Engineer: The target is a general stress protein with an FMN-binding split barrel domain, from Holdemania massiliensis: MKVLEDKKWIQGKWIKNQECSDLELRKRMDVFTDLLQRKKTMVCSYPSPTGMIISKAVYINFVENGKEIWINTDENAEFCQYLKSNKQVTGIIFDEESVCGVMLQGQAEFEQREAYIRKSWRSELNDWYPEGMFGGDFKVIHFTIQQIKVFFDSRETYIEL

The starting binder is a 63-residue minibinder: GVRLVAFLHGASVETLLRRRIGHLEKSDDPEDQRRAREAMRYAQAEGFEALLREFPEVWRAAR

Modelled complex:
């Protein structure tokens, strides 16, 4: 892990910190881990073909290794079409009650490994995907988080994972 | 439900309903085939979203 930038909001200004202590870094990583584990939805963003930014709510199926997320999509989705030739995705998770959040940056790919596709499948999906989880209409996205920006305690810390 | 799946997966409600109707048309059960034909006829006349109110049994029959 590497701190790329750390800044604090003081009296209406962002002030850069010269150092981020190991303790402060651990606090920010704990916020990230906590949000990723307990929040069920995330907003993803990606560019449209016309250059406009598209945002889309997604459901986080499960998380592994602290930085890998699995998401369901449909072969006909605009997000699915974007991912056929692009991998860069930004996400955000915000908790209004604790006033903290994390921006996620990384790369998404179609999941090919059978075990992860099976773990993403629910029997209720048979109603809408009658050819099954391998039938071609149902797609699973594997999102690998590479950088995060943590908002906590009036502080913004940019971290390379 | 279909609307939540449509929202989270990025598909239209029509796409999901057409997919389900197509599956029922291929069923070995003559009742499923009849329900699918009725649903398709209704959707073509009234729109696919109307199926959610008028033909709920079609969506519950496909398991």
């Amino acid at each position: 892990m590497k701190v790329l930038e750390d800044k604090k909001w003081i009296q209406g200004k962002w002030i850069k910190n010269q150092e981020c202590s190991d303790l402060e870094l651990r606090k920010r990583m704990d916020v990230f881990t906590d949000l990723l584990q307990r929040k069920k939805t995330m907003v993803c963003s990606y560019p449209s073909p016309t250059g406009m930014i598209i945002s889309k709510a997604v459901y986080i199926n499960f998380v592994e290794n602290g930085k890998e997320i699995w998401i369901n999509t449909d072969e006909n989705a605009e997000f699915c079409q974007y991912l056929k030739s692009n991998k860069q995705v930004t996400g955000i998770i915000f908790d209004e009650e604790s006033v903290c959040g994390v921006m996620l940056q990384g790369q998404a790919e179609f999941e090919q490994r059978e075990a992860y596709i099976r773990k993403s499948w629910r029997s209720e999906l048979n109603d809408w995907y009658p050819e099954g989880m391998f039938g071609g209409d149902f797609k699973v996205i594997h999102f690998t988080i590479q950088q995060i920006k943590v908002f906590f305690d009036s502080r913004e810390t940019y971290i390379e994972l | 439900g279909v609307r939540l799946v449509a929202f989270l997966h990025g598909a239209s409600v029509e796409t999901l309903l057409r997919r389900r109707i197509g599956h029922l048309e291929k069923s070995d059960d003559p009742e499923d085939q009849r329900r699918a034909r009725e649903a398709m006829r209704y959707a073509q006349a009234e729109g696919f979203e109307a199926l959610l109110r008028e033909f709920p049994e079609v969506w519950r029959a496909a398991r």

Where does it sit?

Analyst: Its first helix meets the target's strands around Lys56 to Tyr59 and Asn72 to Asp74, while its second lies by the target's Asp127, Trp128 and Pro130. All structures and binding changes here are computed, and none is confirmed by measurement. Each design is compared with the template, the best one so far.

Engineer: What does A62E do? The binder's Ala62, in helix 5, grazes the target's Asp127.

Analyst: It is predicted to be harmless, and the template stays. Glu62 makes no lasting contact, so its charge probably faces solvent.

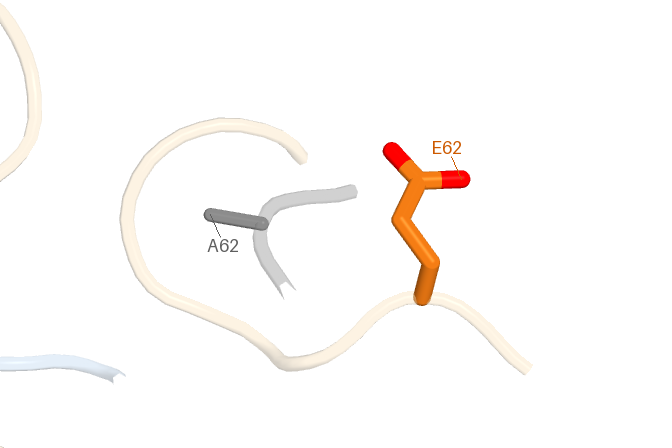
A62E with the old binder laid onto the new pose, old side chain gray and new orange; target residues, otherwise blue, are too distant to be drawn. Dashes in these pictures mark polar contacts in a single prediction; the text follows the consensus of the predictions, so the two can differ.

Engineer: And R20K? Arg20, in helix 2, lies against the target's Trp128 and forms a salt bridge with its Asp127.

Analyst: Computed binding holds level, so Arg20 stays. Lysine keeps the salt bridge and the Trp128 contact, which may offset the loss of the binder's Phe7 hydrogen bond and Leu17 contact.

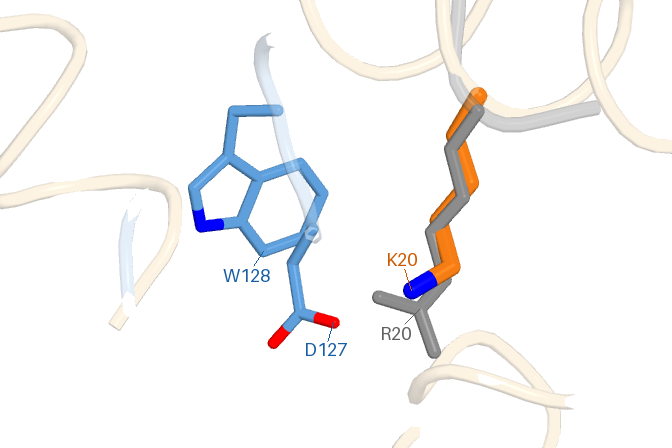
R20K beside the target's Asp127 and Trp128.

Engineer: What about H9F with W59Y? His9, in helix 1, nestles among the target's Asn72, Thr73, Leu125, Tyr129 and Phe138, hydrogen-bonding to Tyr129. The binder's Trp59 rests on the target's Trp128.

Analyst: The pair ties in the prediction and is not kept. Phe9 loses the Tyr129 hydrogen bond but fills the same pocket and retains the backbone bonds to the target's Thr73 and Asp74. Tyr59 only brushes Trp128. Ring shape may matter more than polarity at position 9.

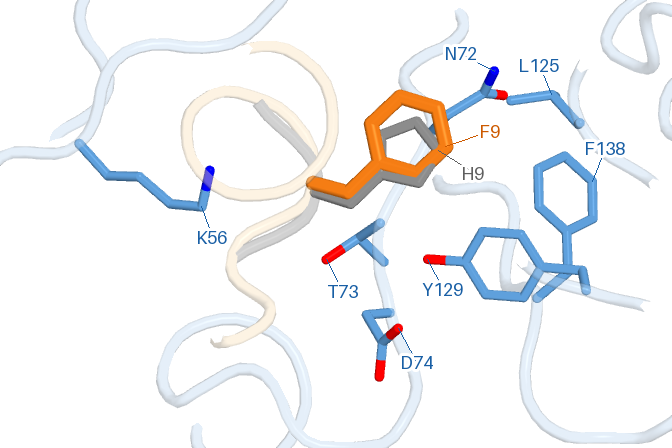
H9F among the target's Asn72, Thr73, Asp74, Leu125, Tyr129 and Phe138.

Engineer: Take L17V with R19A, both in helix 2. Leu17 touches the target's Trp128. Arg19 forms salt bridges with the target's Asp74 and Asp137, hydrogen-bonds to its Trp128 backbone and lies along Tyr129 and Pro130.

Analyst: Computed binding goes down sharply, and both are dropped. The binder cannot be placed reliably. I suspect the loss of Arg19, since alanine offers those aspartates no charge, but L17V is not separated from it.

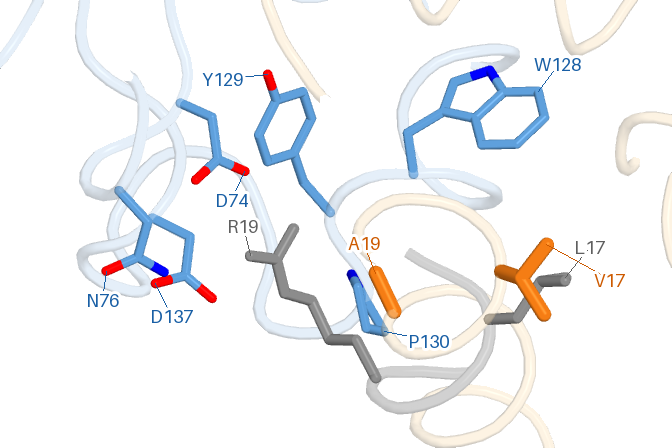
R19A and L17V, with the target's Asp74, Trp128, Tyr129, Pro130 and Asp137.

Engineer: How about F7Y with A62Q? Phe7, in helix 1, touches the target's Ala57 and bonds through its backbone to Lys56. Ala62 skims the target's Asp127.

Analyst: They make no real difference in silico, so the template stands. Tyr7 repeats both interactions, and Gln62 finds no partner. The added hydroxyl seems to contribute little.

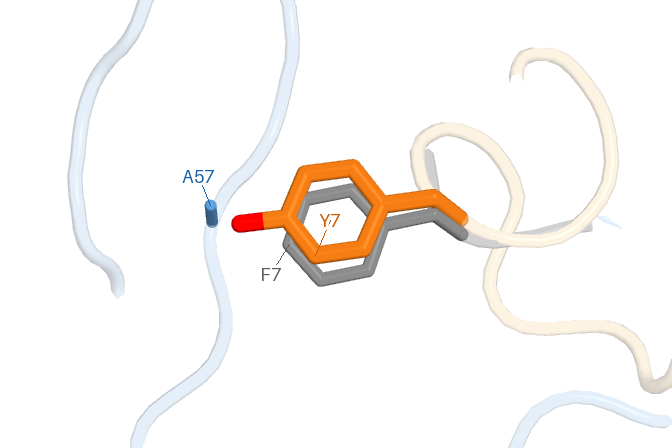
F7Y next to the target's Ala57.

Engineer: And V2A with R19E? Val2, in helix 1, leans on the target's Trp128, and Arg19 bridges its Asp74 and Asp137.

Analyst: This design is predicted to bind far more weakly and is set aside. Its position on the target is uncertain. Glutamate would bring negative charge to an acidic site, a likely source of repulsion, though the smaller Ala2 may contribute.

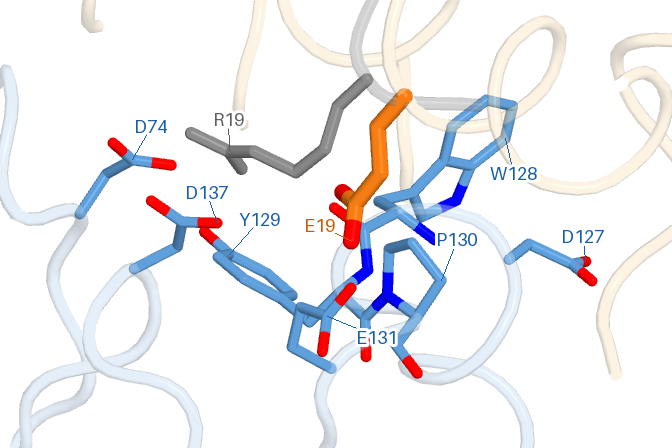
R19E laid onto the earlier design's pose, near the target's Asp74, Trp128 and Asp137.

Engineer: What happens with L8F? Leu8, in helix 1, lies on the target's Val58 and Tyr59, with a backbone hydrogen bond to Lys56.

Analyst: It comes out ahead in the prediction and becomes the template. Phe8 keeps those interactions and also reaches the target's Thr41 and Ala57. The broad, flat ring probably covers this strand surface more fully than leucine does.

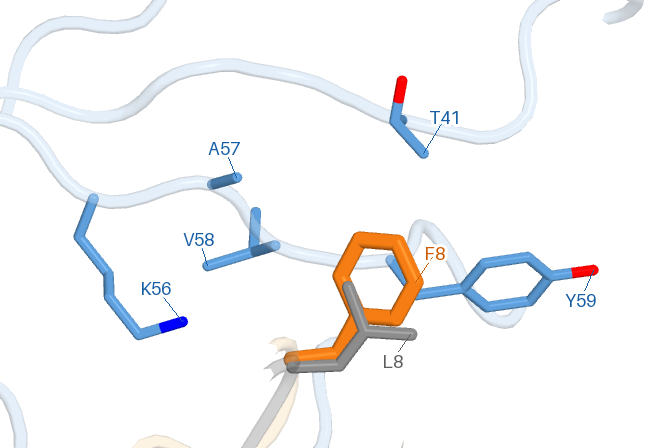
L8F against the target's Thr41, Lys56, Ala57, Val58 and Tyr59.

Engineer: What of R20L? Arg20 touches the target's Trp128 and pairs with its Asp127.

Analyst: The change is predicted to be harmless but brings no gain, so it is not adopted. Leu20 touches both residues without a salt bridge. Since lysine also serves, the hydrocarbon part of the side chain may count for more than its charge.

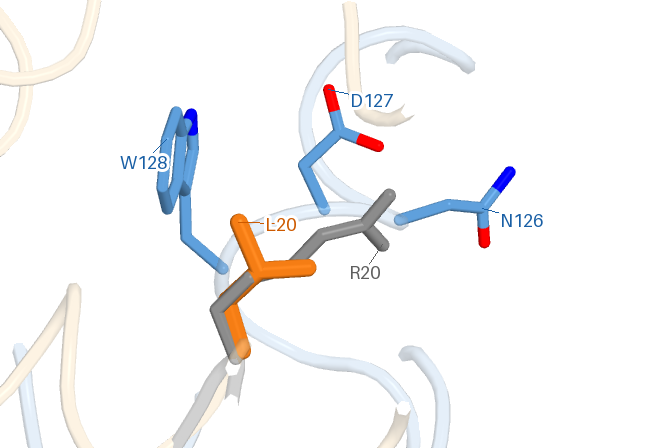
R20L by the target's Asn126, Asp127 and Trp128.

Engineer: Consider V5F with H23M. Val5, in helix 1, contacts the target's Trp128, and His23, in helix 2, its Pro130.

Analyst: Computed binding is about the same, and the template is unchanged. Phe5 adds the target's Leu125 and Tyr129, Met23 adds Asp127 and Trp128, and the binder's Arg20 bonds to the Asp127 backbone. However, the binder's His9 loses its hold on the target's Thr73, Leu125 and Phe138, so gains and losses may cancel.

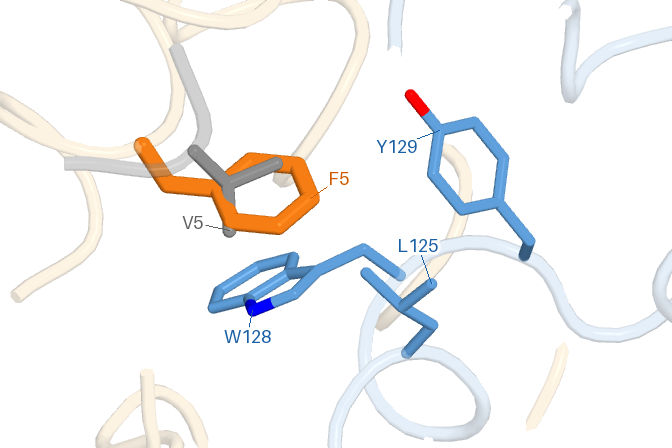
V5F with the target's Leu125, Trp128 and Tyr129.

Engineer: And G10Y? Gly10, in the loop after helix 1, lightly touches the target's Lys56, Asn76 and Ala77.

Analyst: It underperforms badly in silico and is discarded. No dependable binding arrangement emerges. There may be no room for a ring here, or the loop may need backbone angles that glycine adopts most easily.

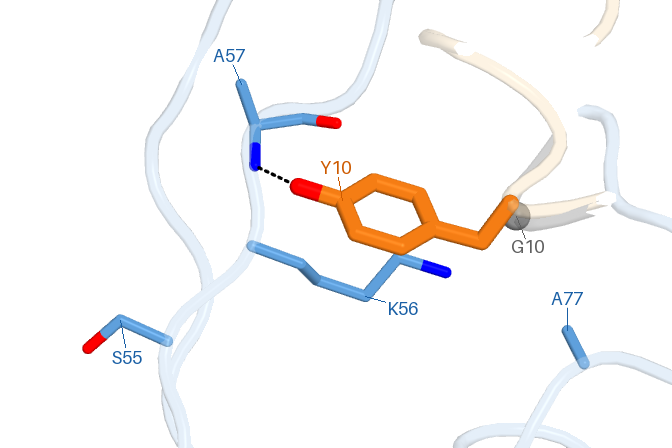
G10Y near the target's Ser55, Lys56, Ala57 and Ala77.

Engineer: What about H9F with A11F? His9 occupies the pocket by the target's Tyr129, and Ala11, in the loop, sits against its Asp74.

Analyst: Together they are predicted to be very harmful, and neither is kept. The model cannot settle on a placement. H9F is tolerated alongside W59Y, so suspicion falls on Phe11, which could crowd Asp74 where it pairs with the binder's Arg19.

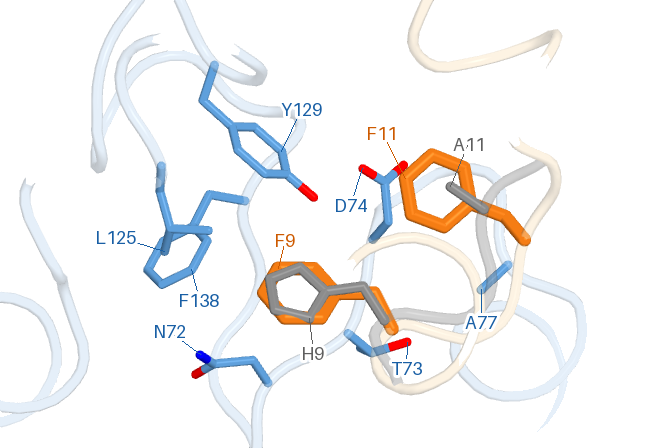
H9F and A11F, with the target's Thr73, Asp74, Ala77, Tyr129 and Phe138.

Engineer: How do L4R and H23K fare? Leu4, in helix 1, has no regular contact with the target, and His23 rests on its Pro130.

Analyst: This design is predicted to bind more tightly and takes over as the template. Arg4 just reaches the target's Tyr59, Lys23 stays on Pro130, and the binder's Leu17 leaves Trp128. These contacts do not explain the gain. Added positive charge might suit the acidic site, but neither change can be credited alone.

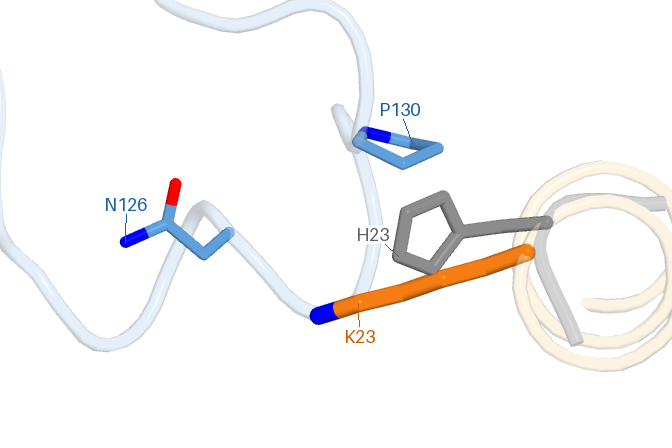
H23K beside the target's Asn126 and Pro130.

Engineer: And K26H? Lys26, in helix 2, has a salt bridge with the target's Glu131.

Analyst: The prediction is a draw, so Lys26 remains. His26 makes no persistent contact. The bridge lies at the rim of the interface, where exposure to water probably makes it worth little.

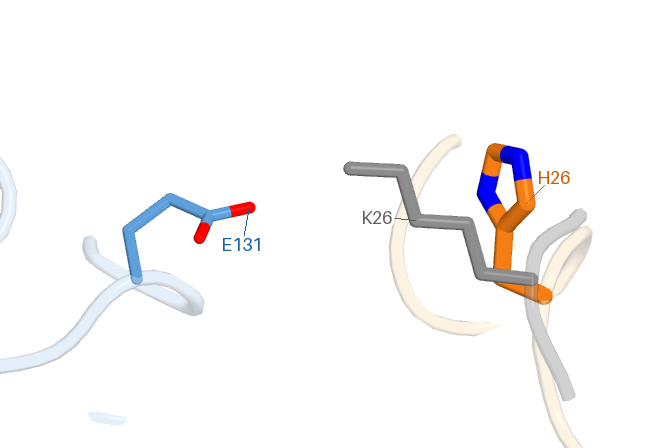
K26H and the target's Glu131.

Engineer: Take V5A with F8L. Val5 touches the target's Trp128, and Phe8 covers its Thr41 and Ala57 to Tyr59.

Analyst: The design comes out far behind in the prediction, and the template holds. Where it would dock is unclear. Leucine at position 8 supports docking in earlier designs, so that reversal seems insufficient as an explanation. Ala5 may additionally leave a gap against Trp128.

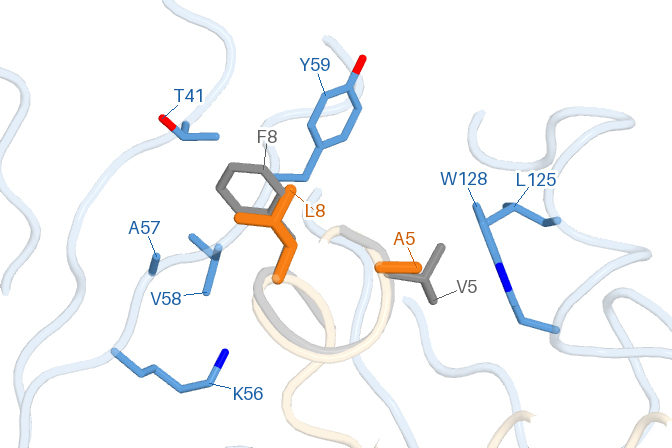
F8L and V5A, with the target's Thr41, Val58, Tyr59, Leu125 and Trp128.

Engineer: What does A61K do? Ala61, in helix 5, is in faint contact with the target's Asp127.

Analyst: Computed binding hardly moves, and the change is left out. Lys61 forms no stable pair with Asp127, and the binder's Trp59 slips off the target's Trp128. This helix appears peripheral.

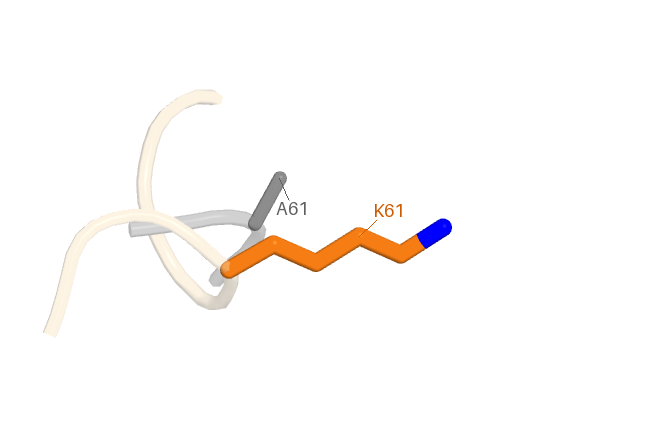
A61K, with no target residue near enough to be drawn.

Engineer: How about R20L with A50D? Arg20 meets the target's Asp127 and Trp128, while Ala50, in helix 4, has no sustained target contact.

Analyst: It outperforms the template by a wide margin in silico and replaces it. Leu20 touches both target residues, and Asp50 stays off the interface. The binder's Arg35 now forms a salt bridge with Asp127, and its Lys23 bonds to the target's Asn126 backbone, while Phe8 loses the target's Ala57 and Trp59 is off Trp128. Leucine may free Asp127 for a new partner. Yet R20L alone is neutral on an earlier template, so the gain may depend on Asp50 or on the intervening L4R and H23K.

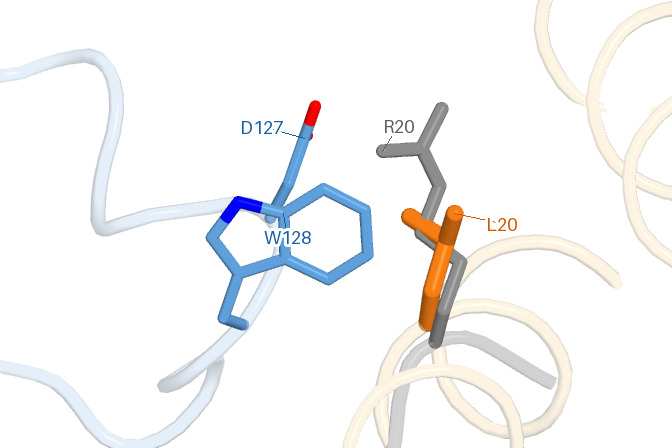
R20L against the target's Asp127 and Trp128.

Engineer: And L16G with R19K? Leu16, in helix 2, presses on the target's Trp128. Arg19 also touches Trp128, bonds to its backbone and bridges Asp74 and Asp137.

Analyst: Computed binding goes down steeply, so neither is taken up. No trustworthy complex results. Lysine keeps the charge but lacks arginine's forked tip for engaging several partners, while glycine removes a hydrophobic contact and can destabilize a helix. Either could be responsible.

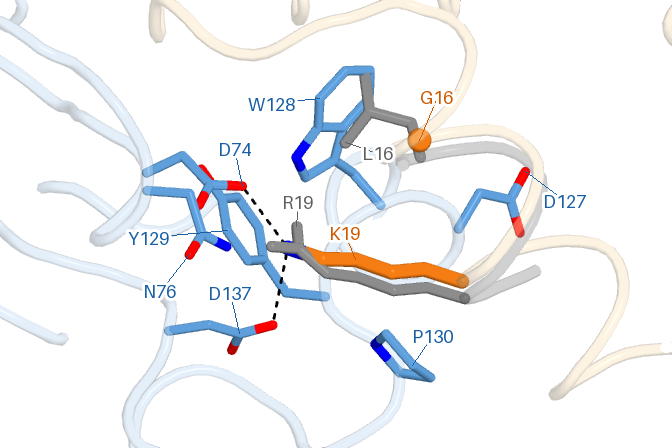
R19K and L16G, with the target's Asp74, Trp128, Tyr129 and Asp137.

Engineer: Which design is best overall?

Analyst: The one carrying L4R, L8F, R20L, H23K and A50D. It is predicted to bind far more tightly than the start, with a confidently modelled interface: GVRRVAFFHGASVETLLRRLIGKLEKSDDPEDQRRAREAMRYAQAEGFEDLLREFPEVWRAAR

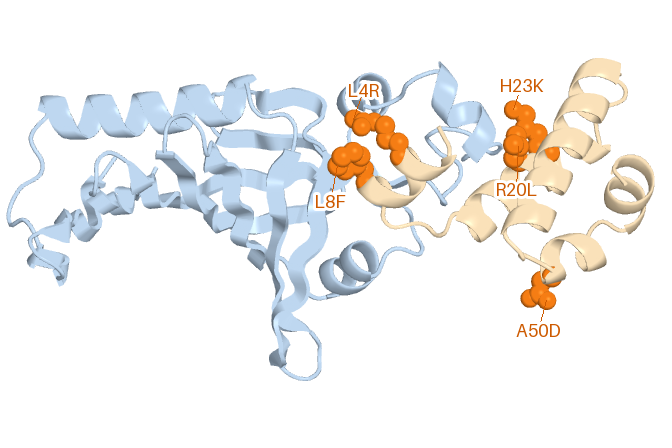
The final complex, target pale blue and binder pale orange, with side chains that differ from the start as orange spheres.

Engineer: So what does this target want from a binder?

Analyst: The predictions favor hydrophobic cover for the target's Trp128, supplied by the binder's Val2, Val5, Leu16 and Leu20. They favor phenylalanine at binder position 8 over the target's strands, and a ring at 9, histidine or phenylalanine, in the pocket by Tyr129. Backbone hydrogen bonds from binder positions 7 and 9 secure that stretch.

They also favor arginine at 19, between the target's Asp74 and Asp137, although every replacement for it comes with a second change. In the best design, the binder's Lys23 and Arg35 add polar contacts to the target's Asn126 and Asp127, whereas positions 26, 61 and 62 seem to matter little.

The predictions argue against bulky rings at binder positions 10 and 11, against replacing Arg19 and, less certainly, against shrinking the side chains at 2, 5 and 16 around the target's Trp128.